# Side-chain changes in a minibinder against ribosomal protein bS18

The binder covered a patch of the small ribosomal subunit protein bS18 where a helix met neighbouring loops. This surface combined hydrophobic side chains and a tyrosine with positively charged lysines and arginines. All structures and binding outcomes described here were computed, and none was measured.

Target sequence: MTNQNQSQTQTTQTVEKVSSRQKKKKRVCSFCVERIYDIDYKDVNRLKKFLTERGKIMPRRTTGNCARHQRQLTRAIKRARILALLPFIVE

Starting binder, 87 residues: MVEEVVEPIKKYVEKRGKVGFEEKAELLVRVLAAMLAYFISNSKNIKKRRANEKEQMKGIKNEEDLELAEEVVIDLVKERGLDYLFQ

Folding the sequences together gives this model.
Amino acid sequence: MTNQNQSQTQTTQTVEKVSSRQKKKKRVCSFCVERIYDIDYKDVNRLKKFLTERGKIMPRRTTGNCARHQRQLTRAIKRARILALLPFIVE
Amino acid sequence: MVEEVVEPIKKYVEKRGKVGFEEKAELLVRVLAAMLAYFISNSKNIKKRRANEKEQMKGIKNEEDLELAEEVVIDLVKERGLDYLFQ
């Protein structure tokens, strides 16, 4: 199996994959990694990272969030907008 | 308790069952802006609070937004121990 010889070299590649995952490349839900069970709508600094320049909520494919946290994120951002902590969409 | 926060809460409680969409939104926004200014330390002056009220009104366009605003008001009021005003 020639791939097993590359598996020894792939130990380095595996480290690179882990580093890429730490770099936000893969579909990794940051809230799960940080063990945040419930998203706080008053945590403005964390929430604003998930808004575009125009104030739109980034989709799951961009955020990497799991479905549950993405729903919580959307709800939290909408609550924060109501409270005037985050901007509404700018046309 | 700061009267600037208590007054809008009392007004909302007094009228919430007797007003239509637009006026209910205005009542909720007055509470939200007061809670923001006093408890979240976003603004200490009245001019900033008035500007926030105008911005918040733009965000309440349908009943879903209205329900969300009411949920936030109730959450903040309970968090600060002011829910006795809801009688």

In the starting model, binder Leu32, Leu36 and Ile40 (helix 2), Gln56 (helix 3) and Leu76 (helix 4) gathered around target Leu83. Along helix 4, binder Leu68 and Val72 lay against the target helix, Asp75 hydrogen-bonded to target Tyr41, and Glu71 and Glu79 formed salt bridges. Each mutant was made from, and compared with, the best design so far, called the template.

## 1. E55K

In short, E55K was predicted to improve binding. Binder Glu55, on helix 3, had only grazed target Phe88, whereas Lys55 rested against target Ala84, and binder Asn52 lost its packing there. The lysine's long methylene chain may have suited this nonpolar loop better than a carboxylate did. The mutant became the template.

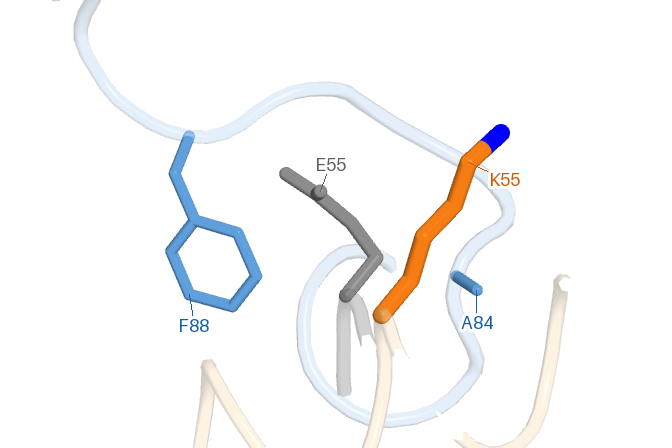
E55K beside target Ala84 and Phe88, with the old side chain in gray, the new one in orange and target residues in blue. Only one of the repeated predictions is pictured each time, with dashes for its possible hydrogen bonds; a bond that most other predictions lack is treated as absent in the text.

## 2. N52Q

The binder carrying N52Q was predicted to underperform the template by a wide margin. Binder Asn52, on helix 3, had made slight contact with target Ala84, and the longer glutamine reached a hydrogen bond with the backbone of target Leu83. However, binder Ile40 and Leu76 lost their packing against Leu83, as did binder Gln56 against Ala84. The new bond apparently did not repay these losses, and the change was dropped.

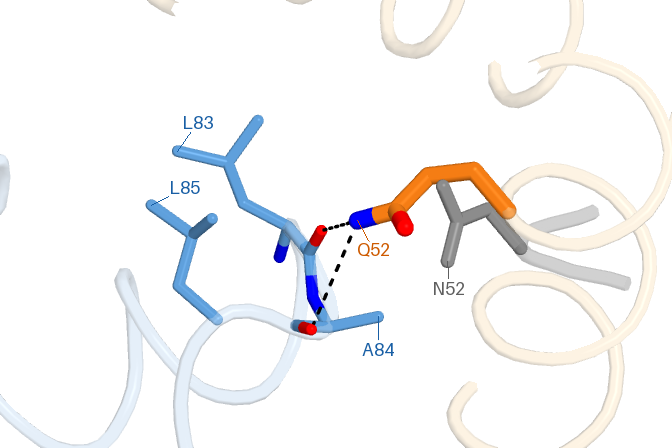
N52Q with target Leu83, Ala84 and Leu85.

## 3. K48E

The K48E mutant's predicted binding paralleled that of the template. Neither lysine nor glutamate at this helix 3 position kept a steady contact with the target, which probably explains why reversing the charge mattered so little. The template retained Lys48.

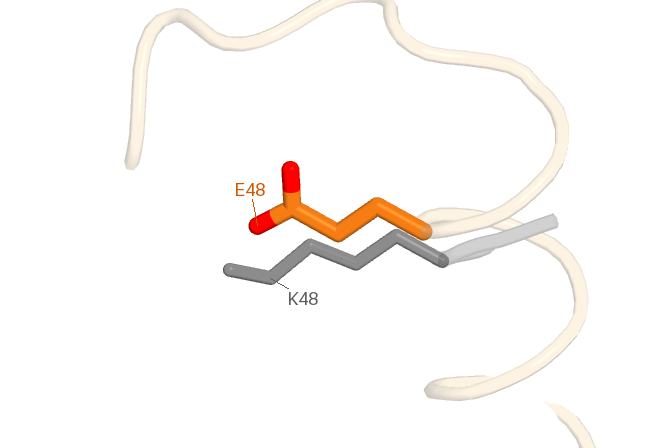
K48E, with no target residue close enough to be drawn.

## 4. D65Y and L68W

For D65Y with L68W, the computed result was much worse binding. On helix 4, binder Asp65 had skimmed target Ile82, while binder Leu68 had nestled against target Lys78, Arg79 and Ile82. The mutant could not be placed reliably on the target, so its contacts were unknown. The aromatic rings may have been too bulky to lie against the target helix, but their effects could not be separated. Neither was kept.

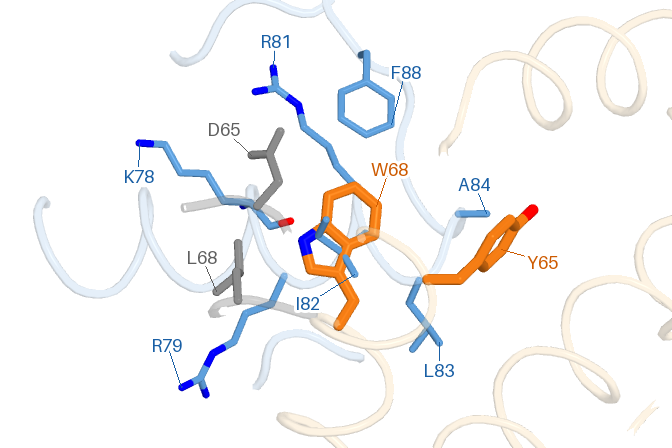
L68W and D65Y laid onto the template's pose, with target Lys78, Arg79, Arg81, Ile82, Leu83, Ala84 and Phe88.

## 5. L32Y

With L32Y, the binder fell far short of the template in modelled binding. Binder Leu32, on helix 2, had made a leucine-to-leucine contact with target Leu83, and the tyrosine mutant had no well-defined bound arrangement. A rigid ring with a polar hydroxyl was probably a poor fit for this aliphatic cluster. Leu32 stayed.

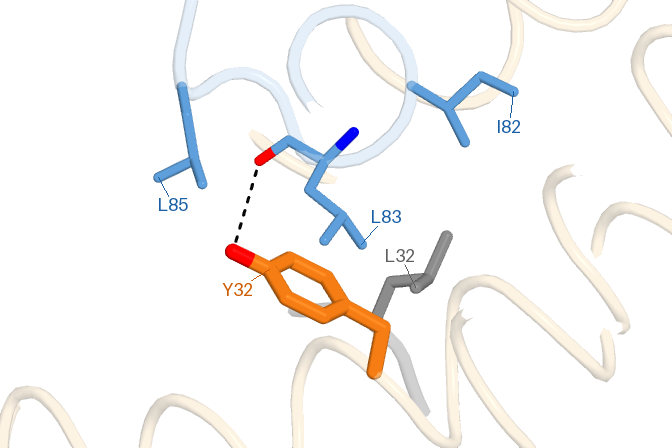
L32Y with target Ile82, Leu83 and Leu85.

## 6. E71D and L76A

Computed binding of the E71D and L76A mutant lagged far behind the template. Binder Glu71 had formed a salt bridge with target Arg79, and binder Leu76 had leaned on target Leu83. With both helix 4 side chains shortened, the position on the target became uncertain. Aspartate keeps the charge but has less reach, and alanine offers less hydrophobic surface, so either change could have contributed. Both were discarded.

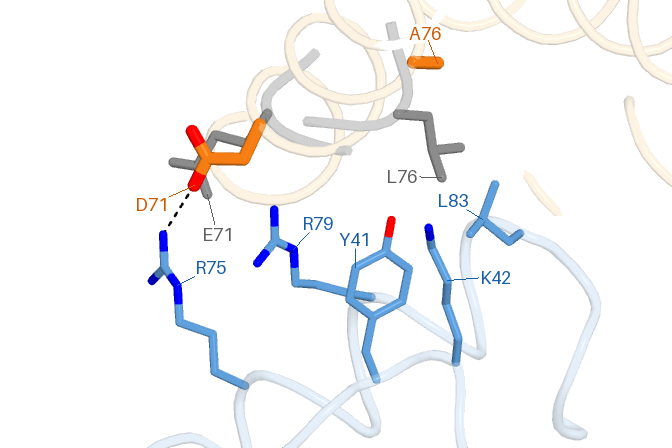
E71D and L76A with target Tyr41, Lys42, Arg75, Arg79 and Leu83.

## 7. Q56P

The prediction for Q56P was much weaker binding. Binder Gln56 had hydrogen-bonded to the backbone of target Leu83 and lain against both Leu83 and Ala84. No dependable complex emerged for the mutant. Proline lacks the amide hydrogen that a helix uses for its internal bonding, so it may have distorted helix 3. The template was unchanged.

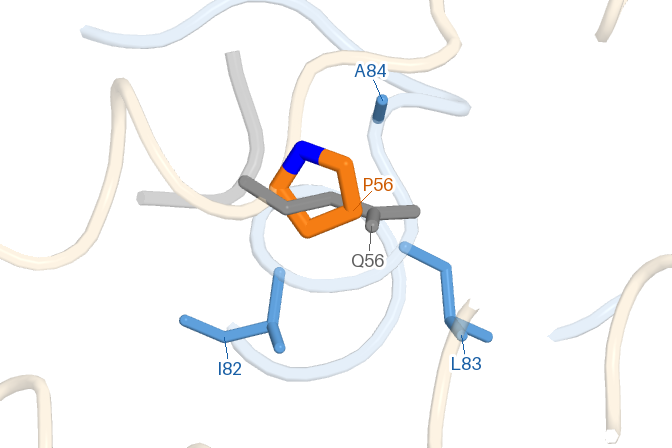
Q56P with target Ile82, Leu83 and Ala84.

## 8. A69V and L76F

The binder carrying A69V and L76F was expected to bind far less well than the template. Binder Ala69 had sat at the fringe of target Ile82, and binder Leu76 against target Leu83. The mutant's placement was too uncertain to assign contacts. Both changes added bulk to helix 4 and may have kept it from seating, although neither was tested alone. Neither was carried forward.

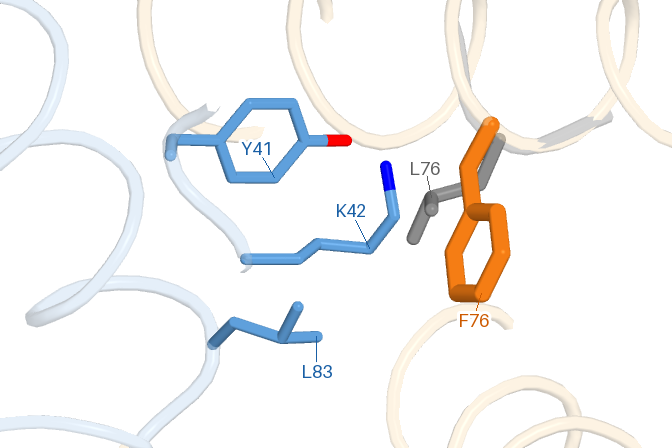
L76F, with the mutant laid onto the template's pose, near target Tyr41, Lys42 and Leu83.

## 9. L36V and Q56I

The L36V and Q56I mutant's predicted binding surpassed that of the template. On helix 2, binder Leu36 had contacted target Leu85 in the template, whereas Val36 met target Leu83. On helix 3, Ile56 kept the glutamine's packing against Leu83 but gave up its backbone hydrogen bond and its contact with target Ala84. Binder Ile40 and Leu76 also came off Leu83, and binder Leu68 off target Arg79.

Compact hydrophobic side chains may have fitted Leu83 better, but given these losses the contacts did not fully explain the gain, and neither change could be credited alone. The mutant became the template, now carrying L36V, E55K and Q56I.

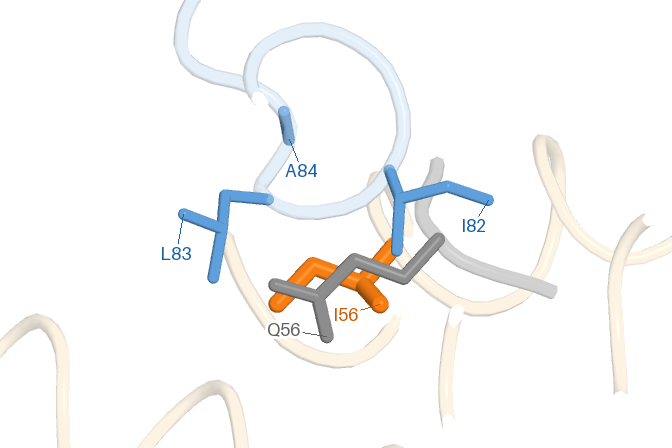
Q56I with target Ile82, Leu83 and Ala84.

## 10. V6I and V77L

In brief, V6I with V77L was predicted to weaken binding. Neither binder position 6, on helix 1, nor position 77, on helix 4, had a lasting target contact before or after the change. The contacts therefore did not explain the result, though an effect on the binder's own packing was possible. Both valines were retained.

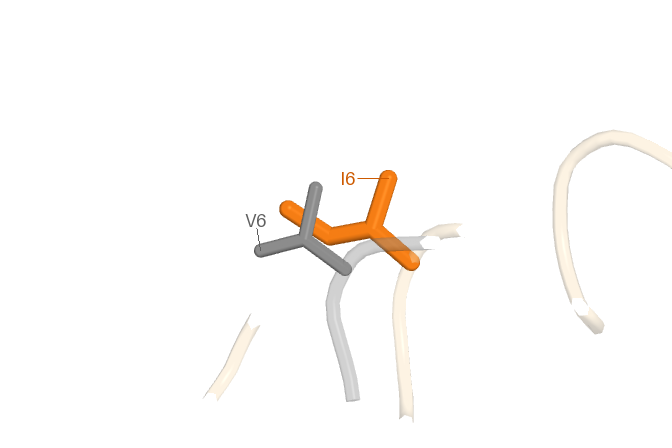
V6I, with no target residue near enough to be drawn.

## 11. N52Y

Carrying N52Y, the binder greatly underperformed the template in computed binding. Binder Asn52 had lightly brushed target Leu83 and Ala84, whereas Tyr52 pressed against Leu83 and hydrogen-bonded to its backbone. Binder Val36 and Ile56 lost their hold on Leu83, and binder Asp75 its packing against target Tyr41. As with glutamine, a larger side chain here seemed to reach Leu83 at the expense of existing contacts. Asn52 was kept.

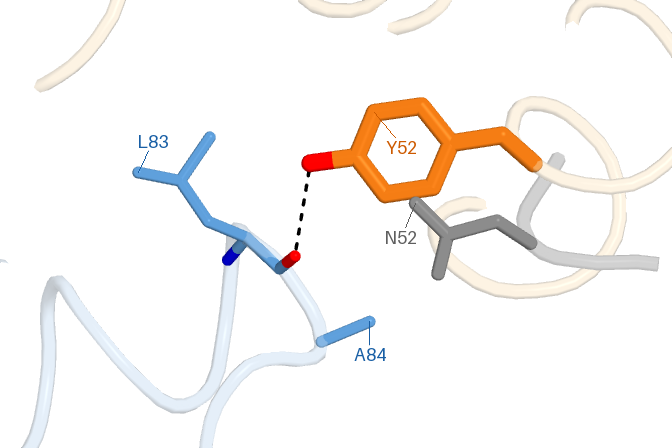
N52Y with target Leu83 and Ala84.

## 12. G59V

For G59V, the modelled outcome was far poorer binding. Binder Gly59, on helix 3, had scarcely reached target Ile82 and Phe88. Valine made contact with both, while binder Asp75 lost its packing against target Tyr41. The absence of a side chain may have let helix 3 approach closely, so that filling the space disturbed the fit elsewhere. The change was not adopted.

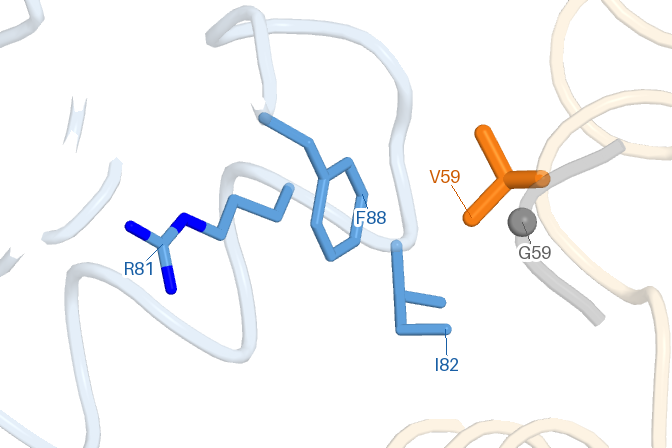
G59V with target Arg81, Ile82 and Phe88.

## 13. L68I and E79L

The binder with L68I and E79L, both on helix 4, was modelled to bind much more weakly than the template. Binder Ile68 kept the leucine's contacts with target Lys78 and Ile82 and added Arg75 and Arg79, while binder Glu71 gained a salt bridge to target Arg75. In contrast, binder Leu79 replaced the salt bridge to target Lys42 with a glancing contact. Binder Val36 also left target Leu83, and binder Ile40 left Lys42. Loss of the Lys42 charge pair was a plausible cause, but no mutant isolated it. Both changes were dropped.

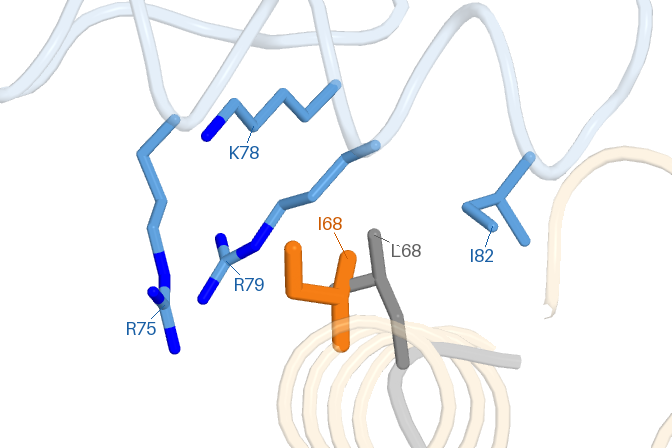
L68I with target Arg75, Lys78, Arg79 and Ile82.

## 14. G59I and V72L

Predicted binding of the G59I and V72L mutant fell far below that of the template. Where binder Gly59 had made only marginal contact, isoleucine met target Lys78, Arg81, Ile82 and Phe88. Binder Leu72, on helix 4, added target Ile82 to the valine's contacts with Tyr41, Arg79 and Leu83.

The binder shifted on the target: its Leu32 moved from target Leu83 to Ile82, its Ile40 from target Lys42 to Leu83, its Ile56 left Leu83, and its Lys55 reached target Phe88. Added bulk probably displaced the helices, consistent with crowding at position 59, although the share due to V72L was unknown. The template stood.

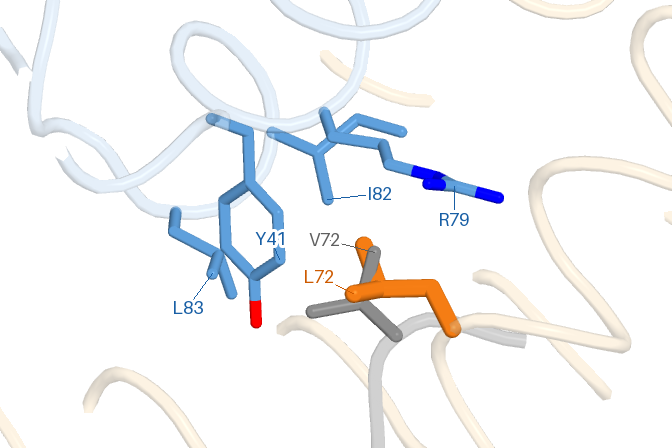
V72L with target Tyr41, Arg79, Ile82 and Leu83.

## 15. L76A

L76A on its own was expected to make binding much worse. In this template binder Leu76 lay against target Tyr41, which alanine hardly reached. Neighbouring binder Asp75 lost both its hydrogen bond and its packing with Tyr41, although binder Leu68 regained target Arg79. Leu76 thus appeared both to cover the tyrosine and to support the polar contact beside it, and it was retained.

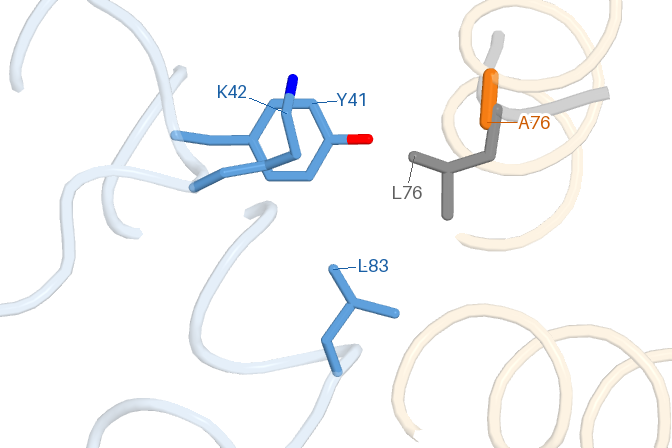
L76A with target Tyr41, Lys42 and Leu83.

## 16. V72E

The binder bearing V72E trailed the template by a large margin in predicted binding. Binder Val72 had sat among target Tyr41, Arg79 and Leu83, and the mutant could not be positioned with any certainty. Despite the nearby arginine, burying a carboxylate against tyrosine and leucine was probably too costly. Val72 remained.

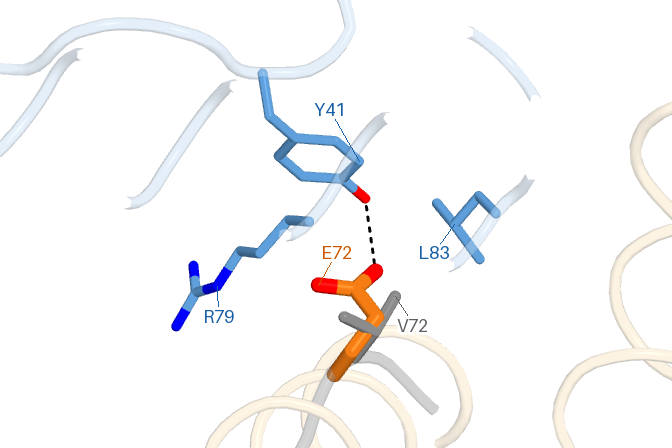
V72E with target Tyr41, Arg79 and Leu83.

## 17. V36Y

The V36Y mutant's modelled binding was far weaker than the template's. Binder Val36 had contacted target Leu83, whereas tyrosine lay against target Leu85, and binder Asp75 lost its packing against target Tyr41. Leucine at this position had also reached Leu85 in an earlier template, suggesting that the smaller valine was more easily accommodated beside Leu83. The change was discarded.

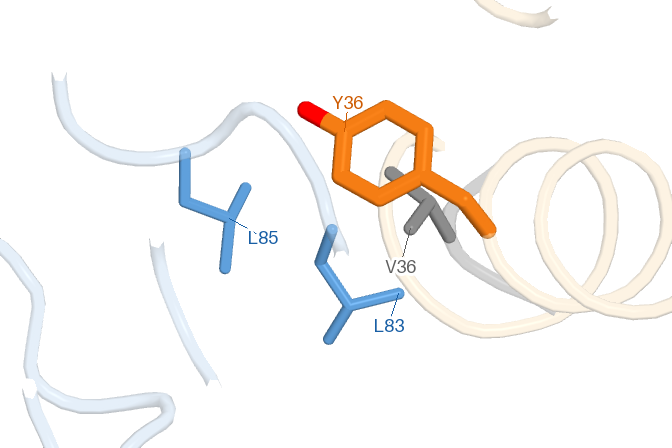
V36Y with target Leu83 and Leu85.

## 18. L68S

For L68S, the prediction was a large loss of binding. Binder Leu68 had covered target Lys78 and Ile82, but serine kept only a faint contact with Ile82. Binder Val72 lost target Tyr41, while binder Leu76 gained target Leu83. A small polar side chain probably could not replace the leucine's hydrophobic surface against the target helix. Leu68 was kept.

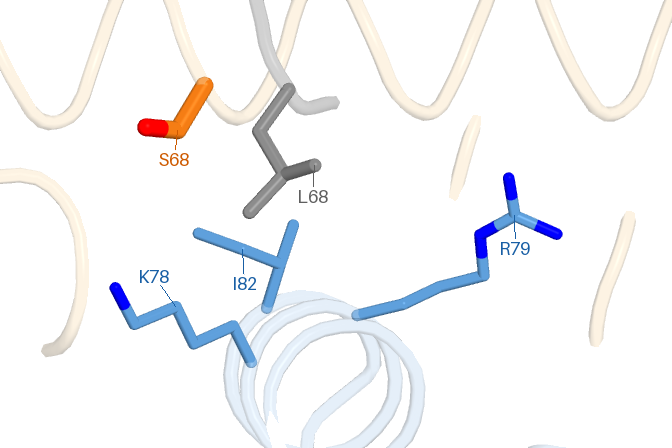
L68S with target Lys78, Arg79 and Ile82.

## The final design

The best design was mutant 9, which carried L36V, E55K and Q56I. It was predicted to bind far better than the starting binder, and its interface was modelled with confidence.

Final sequence: MVEEVVEPIKKYVEKRGKVGFEEKAELLVRVLAAMVAYFISNSKNIKKRRANEKKIMKGIKNEEDLELAEEVVIDLVKERGLDYLFQ

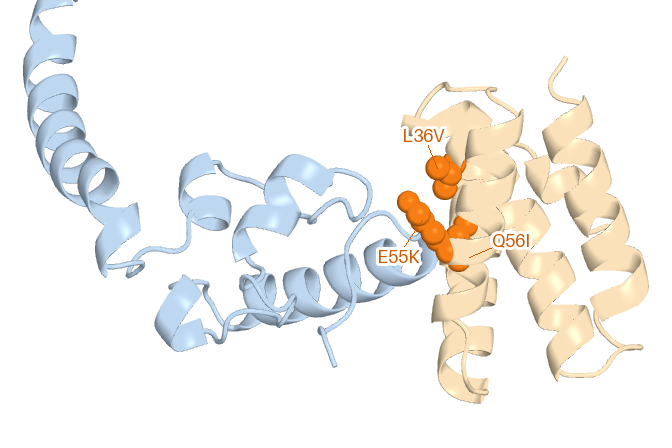
The whole final complex, with the target in pale blue, the binder in pale orange and the side chains changed by L36V, E55K and Q56I as orange spheres.

## What this target wants from a binder

The predictions favored an aliphatic cluster around target Leu83, supplied by binder Leu32, Val36, Ile56 and Val72. Beside it, binder Leu68 covered target Lys78 and Ile82, binder Ile40 met target Lys42 and Leu85, and binder Leu76 lay against target Tyr41. Val36 and Ile56 were favored as a pair, and lysine was preferred to glutamate at binder position 55.

The favored designs also kept acidic side chains along helix 4, with binder Glu71 paired to target Arg79, Glu79 to target Lys42, and Asp75 hydrogen-bonded to target Tyr41. The case for the glutamates was less direct, since each was changed only alongside another residue.

The predictions disfavored tyrosine at binder positions 32 and 36, larger residues in place of Asn52 or Gly59, proline at 56, glutamate at 72, and small replacements for Leu68 or Leu76. Aromatic residues at 68 and 76 also fared poorly, though only in double mutants. Several mutants gained a hydrogen bond, a salt bridge or extra packing and still lost predicted binding, so the models favored preserving the fit around target Leu83 and Tyr41 over adding contacts that disturbed it.